The binder covered a largely helical surface on alpha-ribazole phosphatase from Gammaproteobacteria, where nonpolar side chains lay beside a glutamate and several exposed backbone groups. All structures and binding outcomes described here were computed, not measured.

Target sequence: MDWALSAVLYANCLTSQNDLVDICLIRHTRPQIEAGICYGRLDLDLAKSFEQEAVLAAAVLPSGFQHVYSSPLQRCRKLADFLGFNYRLDDRLRELDFGDWEGRSWAEISESSFKDWTDNVEAFIFPGGESFAEFQARVEQFLSQLPGGRTLLITHAGVIKVAYGMLAGKPLNEATAFAVEYGQCLRVVDGLPSLLPASNRSLLSPLA

Starting minibinder, 79 residues: MLSVEIGDYKVYLVRAEDEEGDYLVVAAIRDGRIRERFQVREEDYDSLADAIEEVLRMAADYPGVDLDLLLEMFAEEAR

A model of the two together, with the target as the first chain:
Amino acid sequence: MDWALSAVLYANCLTSQNDLVDICLIRHTRPQIEAGICYGRLDLDLAKSFEQEAVLAAAVLPSGFQHVYSSPLQRCRKLADFLGFNYRLDDRLRELDFGDWEGRSWAEISESSFKDWTDNVEAFIFPGGESFAEFQARVEQFLSQLPGGRTLLITHAGVIKVAYGMLAGKPLNEATAFAVEYGQCLRVVDGLPSLLPASNRSLLSPLA
Amino acid sequence: MLSVEIGDYKVYLVRAEDEEGDYLVVAAIRDGRIRERFQVREEDYDSLADAIEEVLRMAADYPGVDLDLLLEMFAEEAR
Repeated sequence: MDWALSAVLYANCLTSQNDLVDICLIRHTRPQIEAGICYGRLDLDLAKSFEQEAVLAAAVLPSGFQHVYSSPLQRCRKLADFLGFNYRLDDRLRELDFGDWEGRSWAEISESSFKDWTDNVEAFIFPGGESFAEFQARVEQFLSQLPGGRTLLITHAGVIKVAYGMLAGKPLNEATAFAVEYGQCLRVVDGLPSLLPASNRSLLSPLA
Repeated sequence: MLSVEIGDYKVYLVRAEDEEGDYLVVAAIRDGRIRERFQVREEDYDSLADAIEEVLRMAADYPGVDLDLLLEMFAEEAR
């Protein structure tokens, strides 16, 4: 009896202590919207280039995901479906809700509004949308609840920025400046970040 | 990236790279989703043609795959 219990406890301890945290976060492919338009909560469909972009994204993903999650927005769900994964939806993986800014050109949003945001990202409240603090909190809560093992998150640029900050231990100013292209993946292995593909090659212009 | 339709599948051949070098990926699509994905390292073969041949041999397990046609279509990629 005691030896069997000890073996189970030892095995569980070794598994818990030795589980590798390996998280891939992929940004959805290009949505069907004019360049320079603000979007987050808007449930946009995907651009005509979707299939080619998704194949390129698939080519750079590692194999062997034990857990797959997707944002419920269709630009993420459709990518998850195309890639052939069994996945779970989680509302905390939604993009930041820009509220009243949604659907407007970034060029039309006033310089003072940009300055208010960029000068104080942590405290900023998007009119009619989320605060940045609320956004950050829901993403971090999701990440803190992930099981061990290799995990794929199919999500959005804003979520990936928060994840970069939390998982790779980066300060907020570095996390908010972190860039990931459409179809590009941030991979974090025990706090060490990398991009897939590593080059700046755009998945949106395969012939250029 | 090259694509070809074989039976009910659309098959892509993609060259990609990472820190360890170049690799080839085959992605076979049916009914709007990837059904199979295979990859091989180019460095593990004496030539790109040998690497493509291994990828295509793995793909021959799909119904309706014409290996000779695939080799002919991808031979230009080996150059």

The binder presented its β-sheet to two target helices. On the first, target E51 was held by binder K10 and Y12, target V55 lay under binder M1 and Y12, and target A59 met binder V14 and V25. Binder Y23 and R37 hydrogen-bonded to the backbone near the end of that helix. On the second, target F82 was surrounded by binder I29, R33 and I34.

## R15→K and R33→W

Binder R15 only grazed target R201, whereas binder R33 rested on target F82 and hydrogen-bonded to the backbone of G84. With both mutations made, predicted recognition deteriorated sharply. The binder shifted, K15 found no stable partner, and W33 lay against target F82 and G84 without the hydrogen bond. That loss may have mattered, but neither mutation was tested alone.

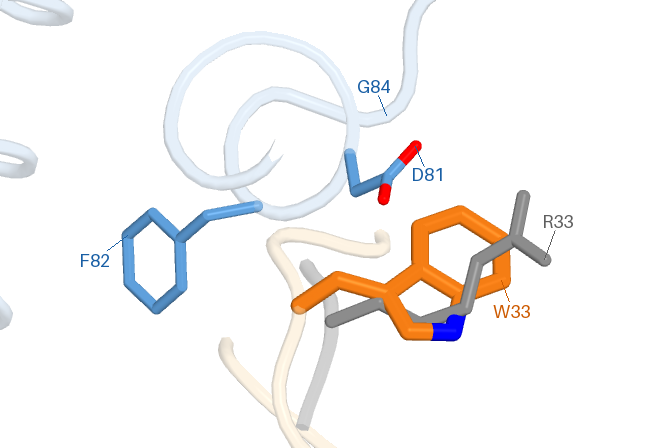
R33→W near target D81, F82 and G84, with the old binder overlaid on the new pose (old side chain gray, new orange, target blue). Here and below, any dashes link polar atoms that lie close in one sampled model; only those that persist from model to model count as bonds in the text.

## A16→E and A27→L

Both binder alanines made marginal contact, A16 with target A59, V60 and R201, and A27 with target V55. The variant was the better predicted binder and became the parent sequence. E16 reached target V60 and formed a salt bridge with R201, while L27 met target A58. The longer side chains probably filled unused space, although their shares could not be separated. Binder Y23 lost its hydrogen bond.

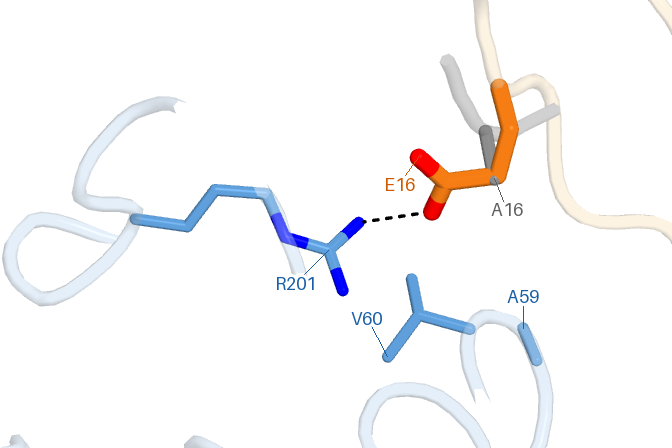
A16→E beside target A59, V60 and R201.

## A59→G

The binder's own A59, in its first helix, had no lasting contact with the target. After mutation to glycine, predicted affinity was higher, and the change was carried forward. G59 made no contact either, but the pose shifted: binder Y23 and R37 gained hydrogen bonds to the backbone of target A59, and binder L27 moved from target A58 to V55. Other contacts lapsed, and the benefit was presumably indirect.

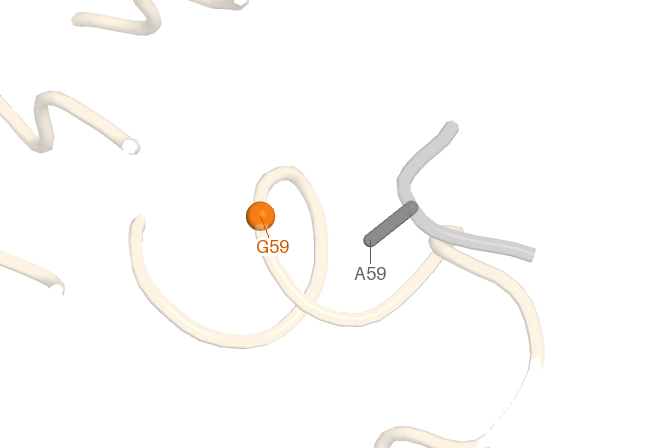
Binder A59→G, with the old binder overlaid on the new pose and no target residue close enough to draw.

## L71→K

L71, in the binder's second helix, also lay outside the interface. With lysine there, modelled recognition deteriorated. K71 did not engage the target, although the binder shifted and its L27 gained contact with target A58. The contacts did not explain the decline; a charge may have disturbed the binder's own packing.

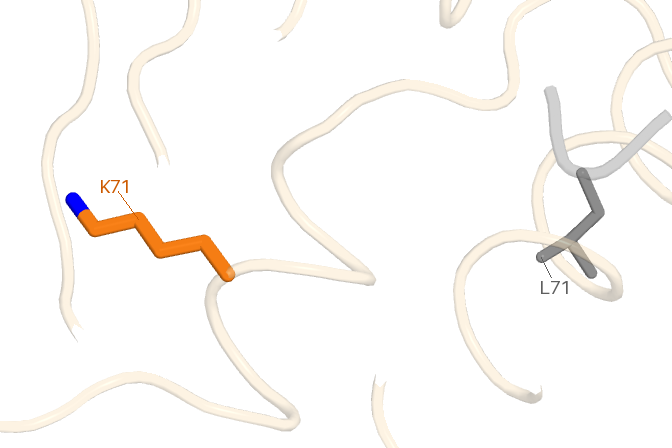
L71→K, with the old binder overlaid on the new pose and no target residue nearby.

## Y23→T

Binder Y23, on the third strand, hydrogen-bonded to the backbone of target A59. Of the parent sequence and the threonine variant, the parent was by far the better predicted binder. T23 had no steady contact, and the pose moved. Threonine retained a hydroxyl but was probably too short to span the gap bridged by the ring.

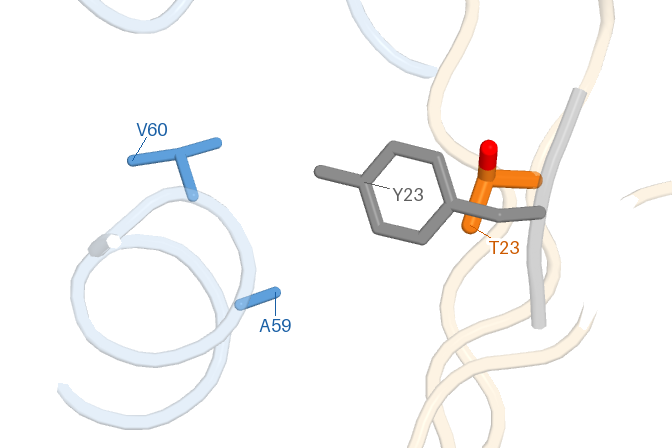
Y23→T with target A59 and V60.

## M1→S

The binder's N-terminal M1 lay across target Q52, V55 and L56. After M1→S, computed affinity was much lower. S1 held none of these contacts. In the shifted pose, binder L2 reached target Q52, and binder E16 lost its salt bridge. A small polar residue apparently could not cover this mostly nonpolar patch as the long, flexible methionine had.

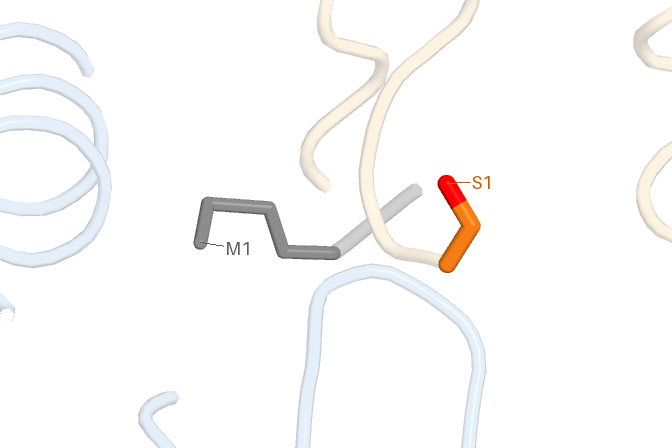
M1→S, with the old binder overlaid on the new pose and no target residue close enough to draw.

## V25→F

Binder V25, on the third strand, sat against target A59. When it became phenylalanine, predicted recognition deteriorated greatly. F25 still touched target A59, but binder Y23 lost its hydrogen bond to that residue. The ring was probably too bulky for a spot that valine already filled.

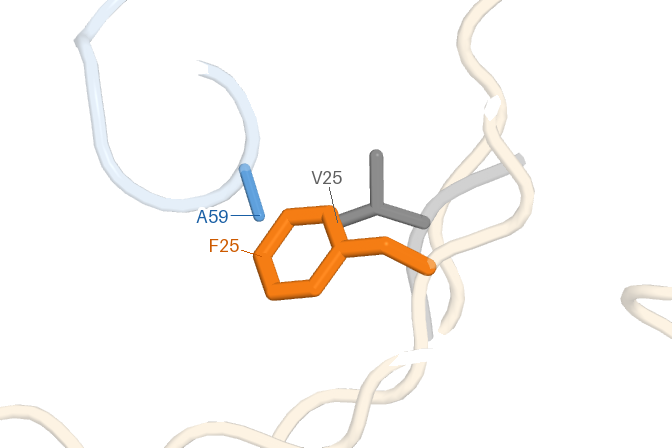
V25→F against target A59.

## L27→F and R33→K

Binder L27 touched target V55, while binder R33 contacted target F82 and G84 and hydrogen-bonded to the latter's backbone. The parent sequence was predicted to bind better than this variant. F27 spread over target V55, A58 and A59, but K33 kept only its packing against G84. Binder E16 left target V60, and binder Y23 lost its hydrogen bond. Crowding by the ring, loss of the guanidinium group, or both could have been responsible.

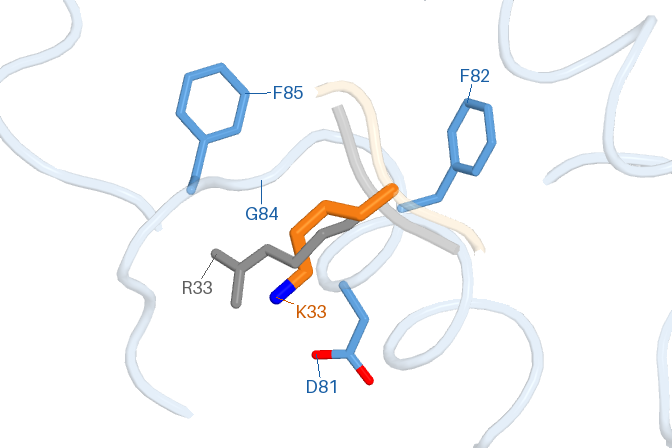
R33→K with target D81, F82, G84 and F85.

## E16→L

Binder E16, on the second strand, touched target V60 and paired with R201. After E16→L, expected affinity was about the same, and the parent sequence was retained. L16 lay against target A59, V60 and N200. Binder R15 gained a backbone hydrogen bond with target R201, though this brought like charges together, and binder Y23 lost its bond. The new contacts seemed to offset the lost ones.

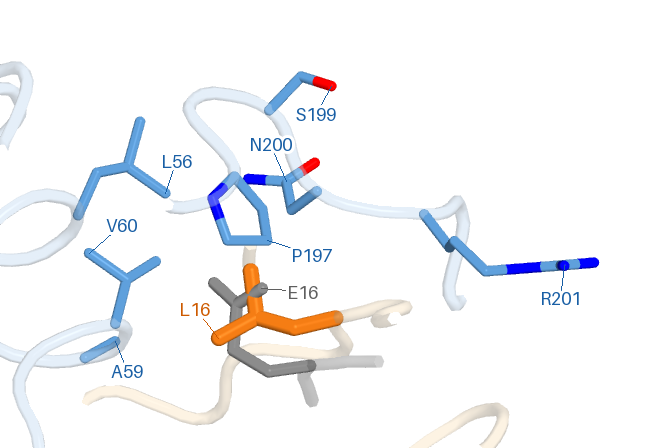
E16→L among target residues including A59, V60, N200 and R201.

## Y12→I and I29→W

Binder Y12 hydrogen-bonded to target E51 and rested on E51 and V55, while binder I29 touched target F82. With both replaced, modelled recognition deteriorated severely. I12 scarcely reached the target, whereas W29 took over the bond to E51 and contacted V55 and F82. The pose shifted, and binder M1 lost target Q52 and V55. Supplying similar contacts from another strand apparently did not preserve the fit, though either mutation could have contributed.

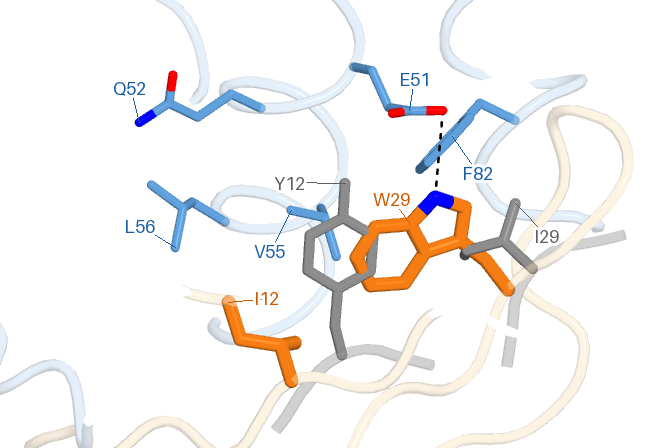
Y12→I and I29→W with target E51, Q52, V55, L56 and F82.

## Y12→V and Y23→V

Both binder tyrosines made hydrogen bonds, Y12 to target E51 and Y23 to the backbone of target A59. Between the parent sequence and the double valine variant, the prediction strongly favored the parent. V12 touched only target V55, and V23 had no stable contact. Valine suits a β-strand, but its short reach and lack of a hydroxyl were the likely liabilities.

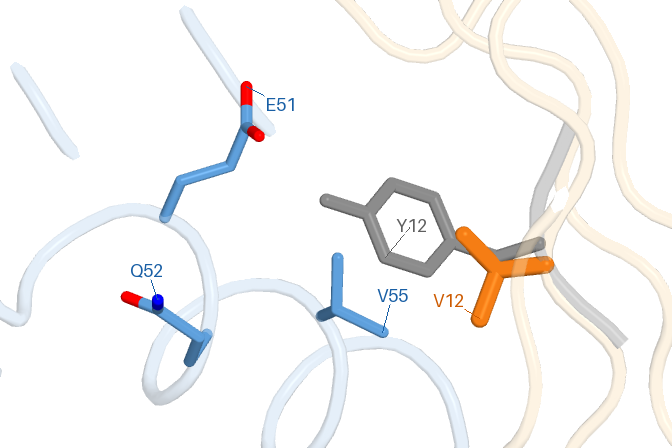
Y12→V in the double variant, with target E51, Q52 and V55.

## Y12→M

Here binder Y12, the second-strand partner of target E51 and V55, was changed alone. After Y12→M, predicted affinity was far lower. M12 kept contact with V55 but not E51. As the pose shifted, binder Y23 lost its hydrogen bond and binder R33 left target F82. A long hydrophobic side chain was seemingly insufficient at this position.

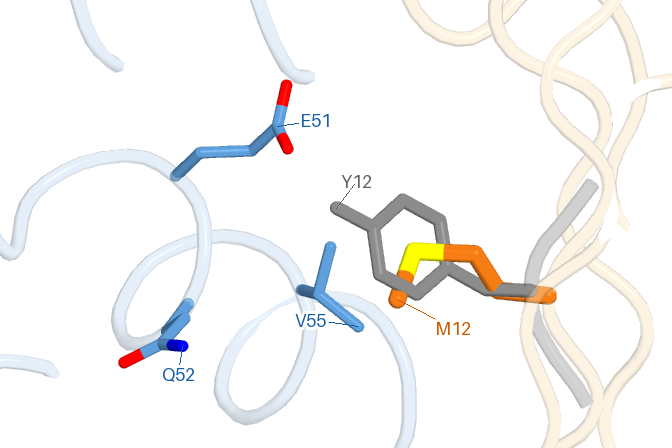
Y12→M with target E51, Q52 and V55.

## Y12→V

Valine again replaced the binder tyrosine that engaged target E51 and V55, now with binder Y23 intact. Computed recognition deteriorated steeply. V12 retained only V55, and binder R33 again left target F82. This mutation was thus enough for a large loss by itself. Every replacement of Y12 had removed its ring and its bond to E51, suggesting that one or both were needed.

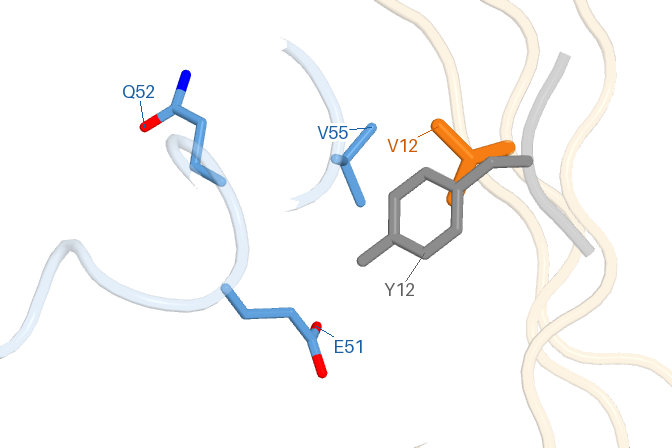
Y12→V alone, with target E51, Q52 and V55.

## P63→M

Binder P63, in the first helix, had no steady partner on the target. The methionine variant was predicted to bind better than the parent sequence and replaced it. M63 did not engage the target either, and the salt bridge between binder E16 and target R201 disappeared. The contacts offered no explanation for the gain; removing proline may have suited the helix or its packing.

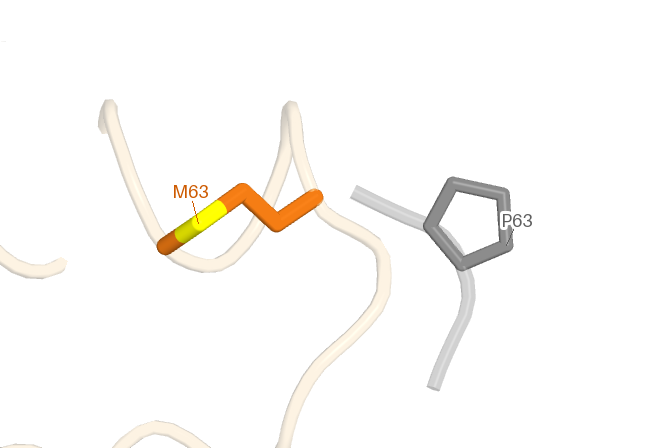
P63→M, with the old binder overlaid on the new pose and no target residue nearby.

## E17→N and R37→N

Binder E17 made no lasting contact, while R37, on the fourth strand, hydrogen-bonded to the backbones of target A58 and A59. After both mutations, predicted affinity was essentially unchanged, and they were not kept. N17 brushed target R201, and N37 preserved the bond to A58 only. The shorter amide may have done enough of the arginine's work, unless the two changes compensated for each other.

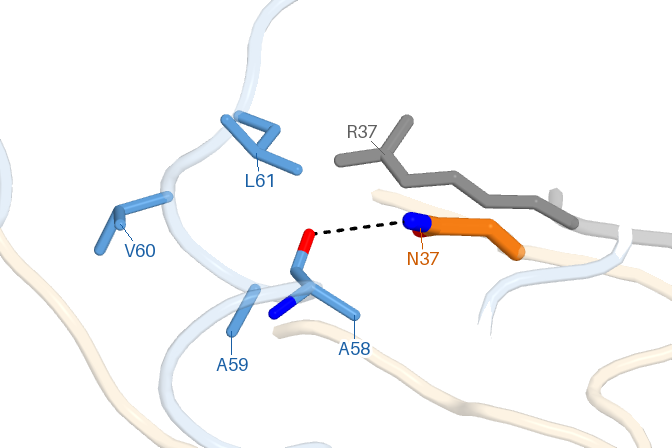
R37→N with target A58, A59, V60 and L61.

## Y23→A

Binder Y23 still hydrogen-bonded to the backbone of target A59. When it was cut back to alanine, modelled recognition deteriorated. A23, like T23 and V23 earlier, made no stable contact. Because the same bond had lapsed in other variants without a net penalty, the ring itself probably contributed too, perhaps by supporting the binder's sheet.

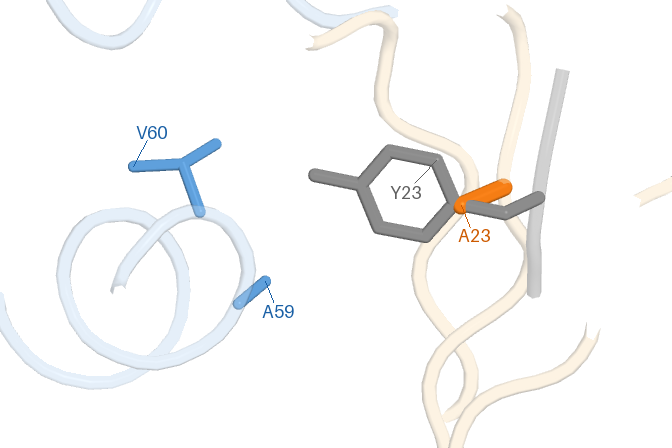
Y23→A with target A59 and V60.

## The final design

The best design carried A16→E, A27→L, A59→G and P63→M. It was predicted to bind far better than the starting sequence, with a confidently modelled interface.

Final sequence: MLSVEIGDYKVYLVREEDEEGDYLVVLAIRDGRIRERFQVREEDYDSLADAIEEVLRMGADYMGVDLDLLLEMFAEEAR

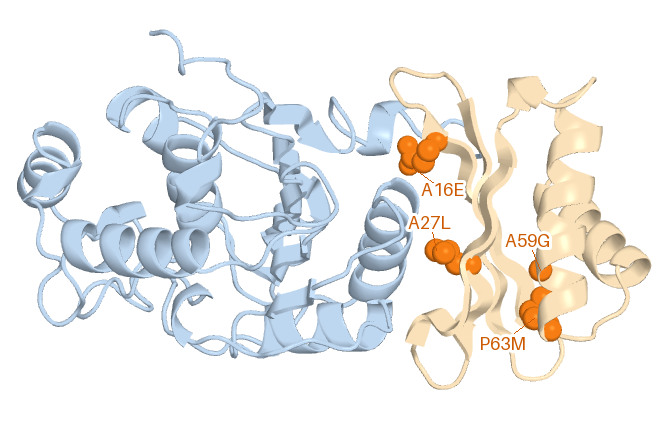
The final complex, with the target pale blue, the binder pale orange and the side chains that differ from the start as orange spheres.

The predictions favored a binder with a long nonpolar side chain at position 1 over target V55 and L56, tyrosine at 12 to engage target E51 and V55, tyrosine at 23 to reach the backbone of target A59, and a compact valine at 25. Binder K10 paired with target E51, while binder I29, R33 and I34 enclosed target F82, with I34 adding a backbone hydrogen bond; none of these was varied alone.

Glutamate at binder position 16 and leucine at 27 were jointly preferred to alanines, although leucine served about as well at 16. Position 37 accepted a shorter hydrogen-bond donor in a double variant. Away from the interface, binder G59 and M63 were favored, and lysine at 71 was not. Above all, the predictions argued against shortening binder M1 or Y23, replacing Y12 with an aliphatic residue, or placing a bulky ring at position 25.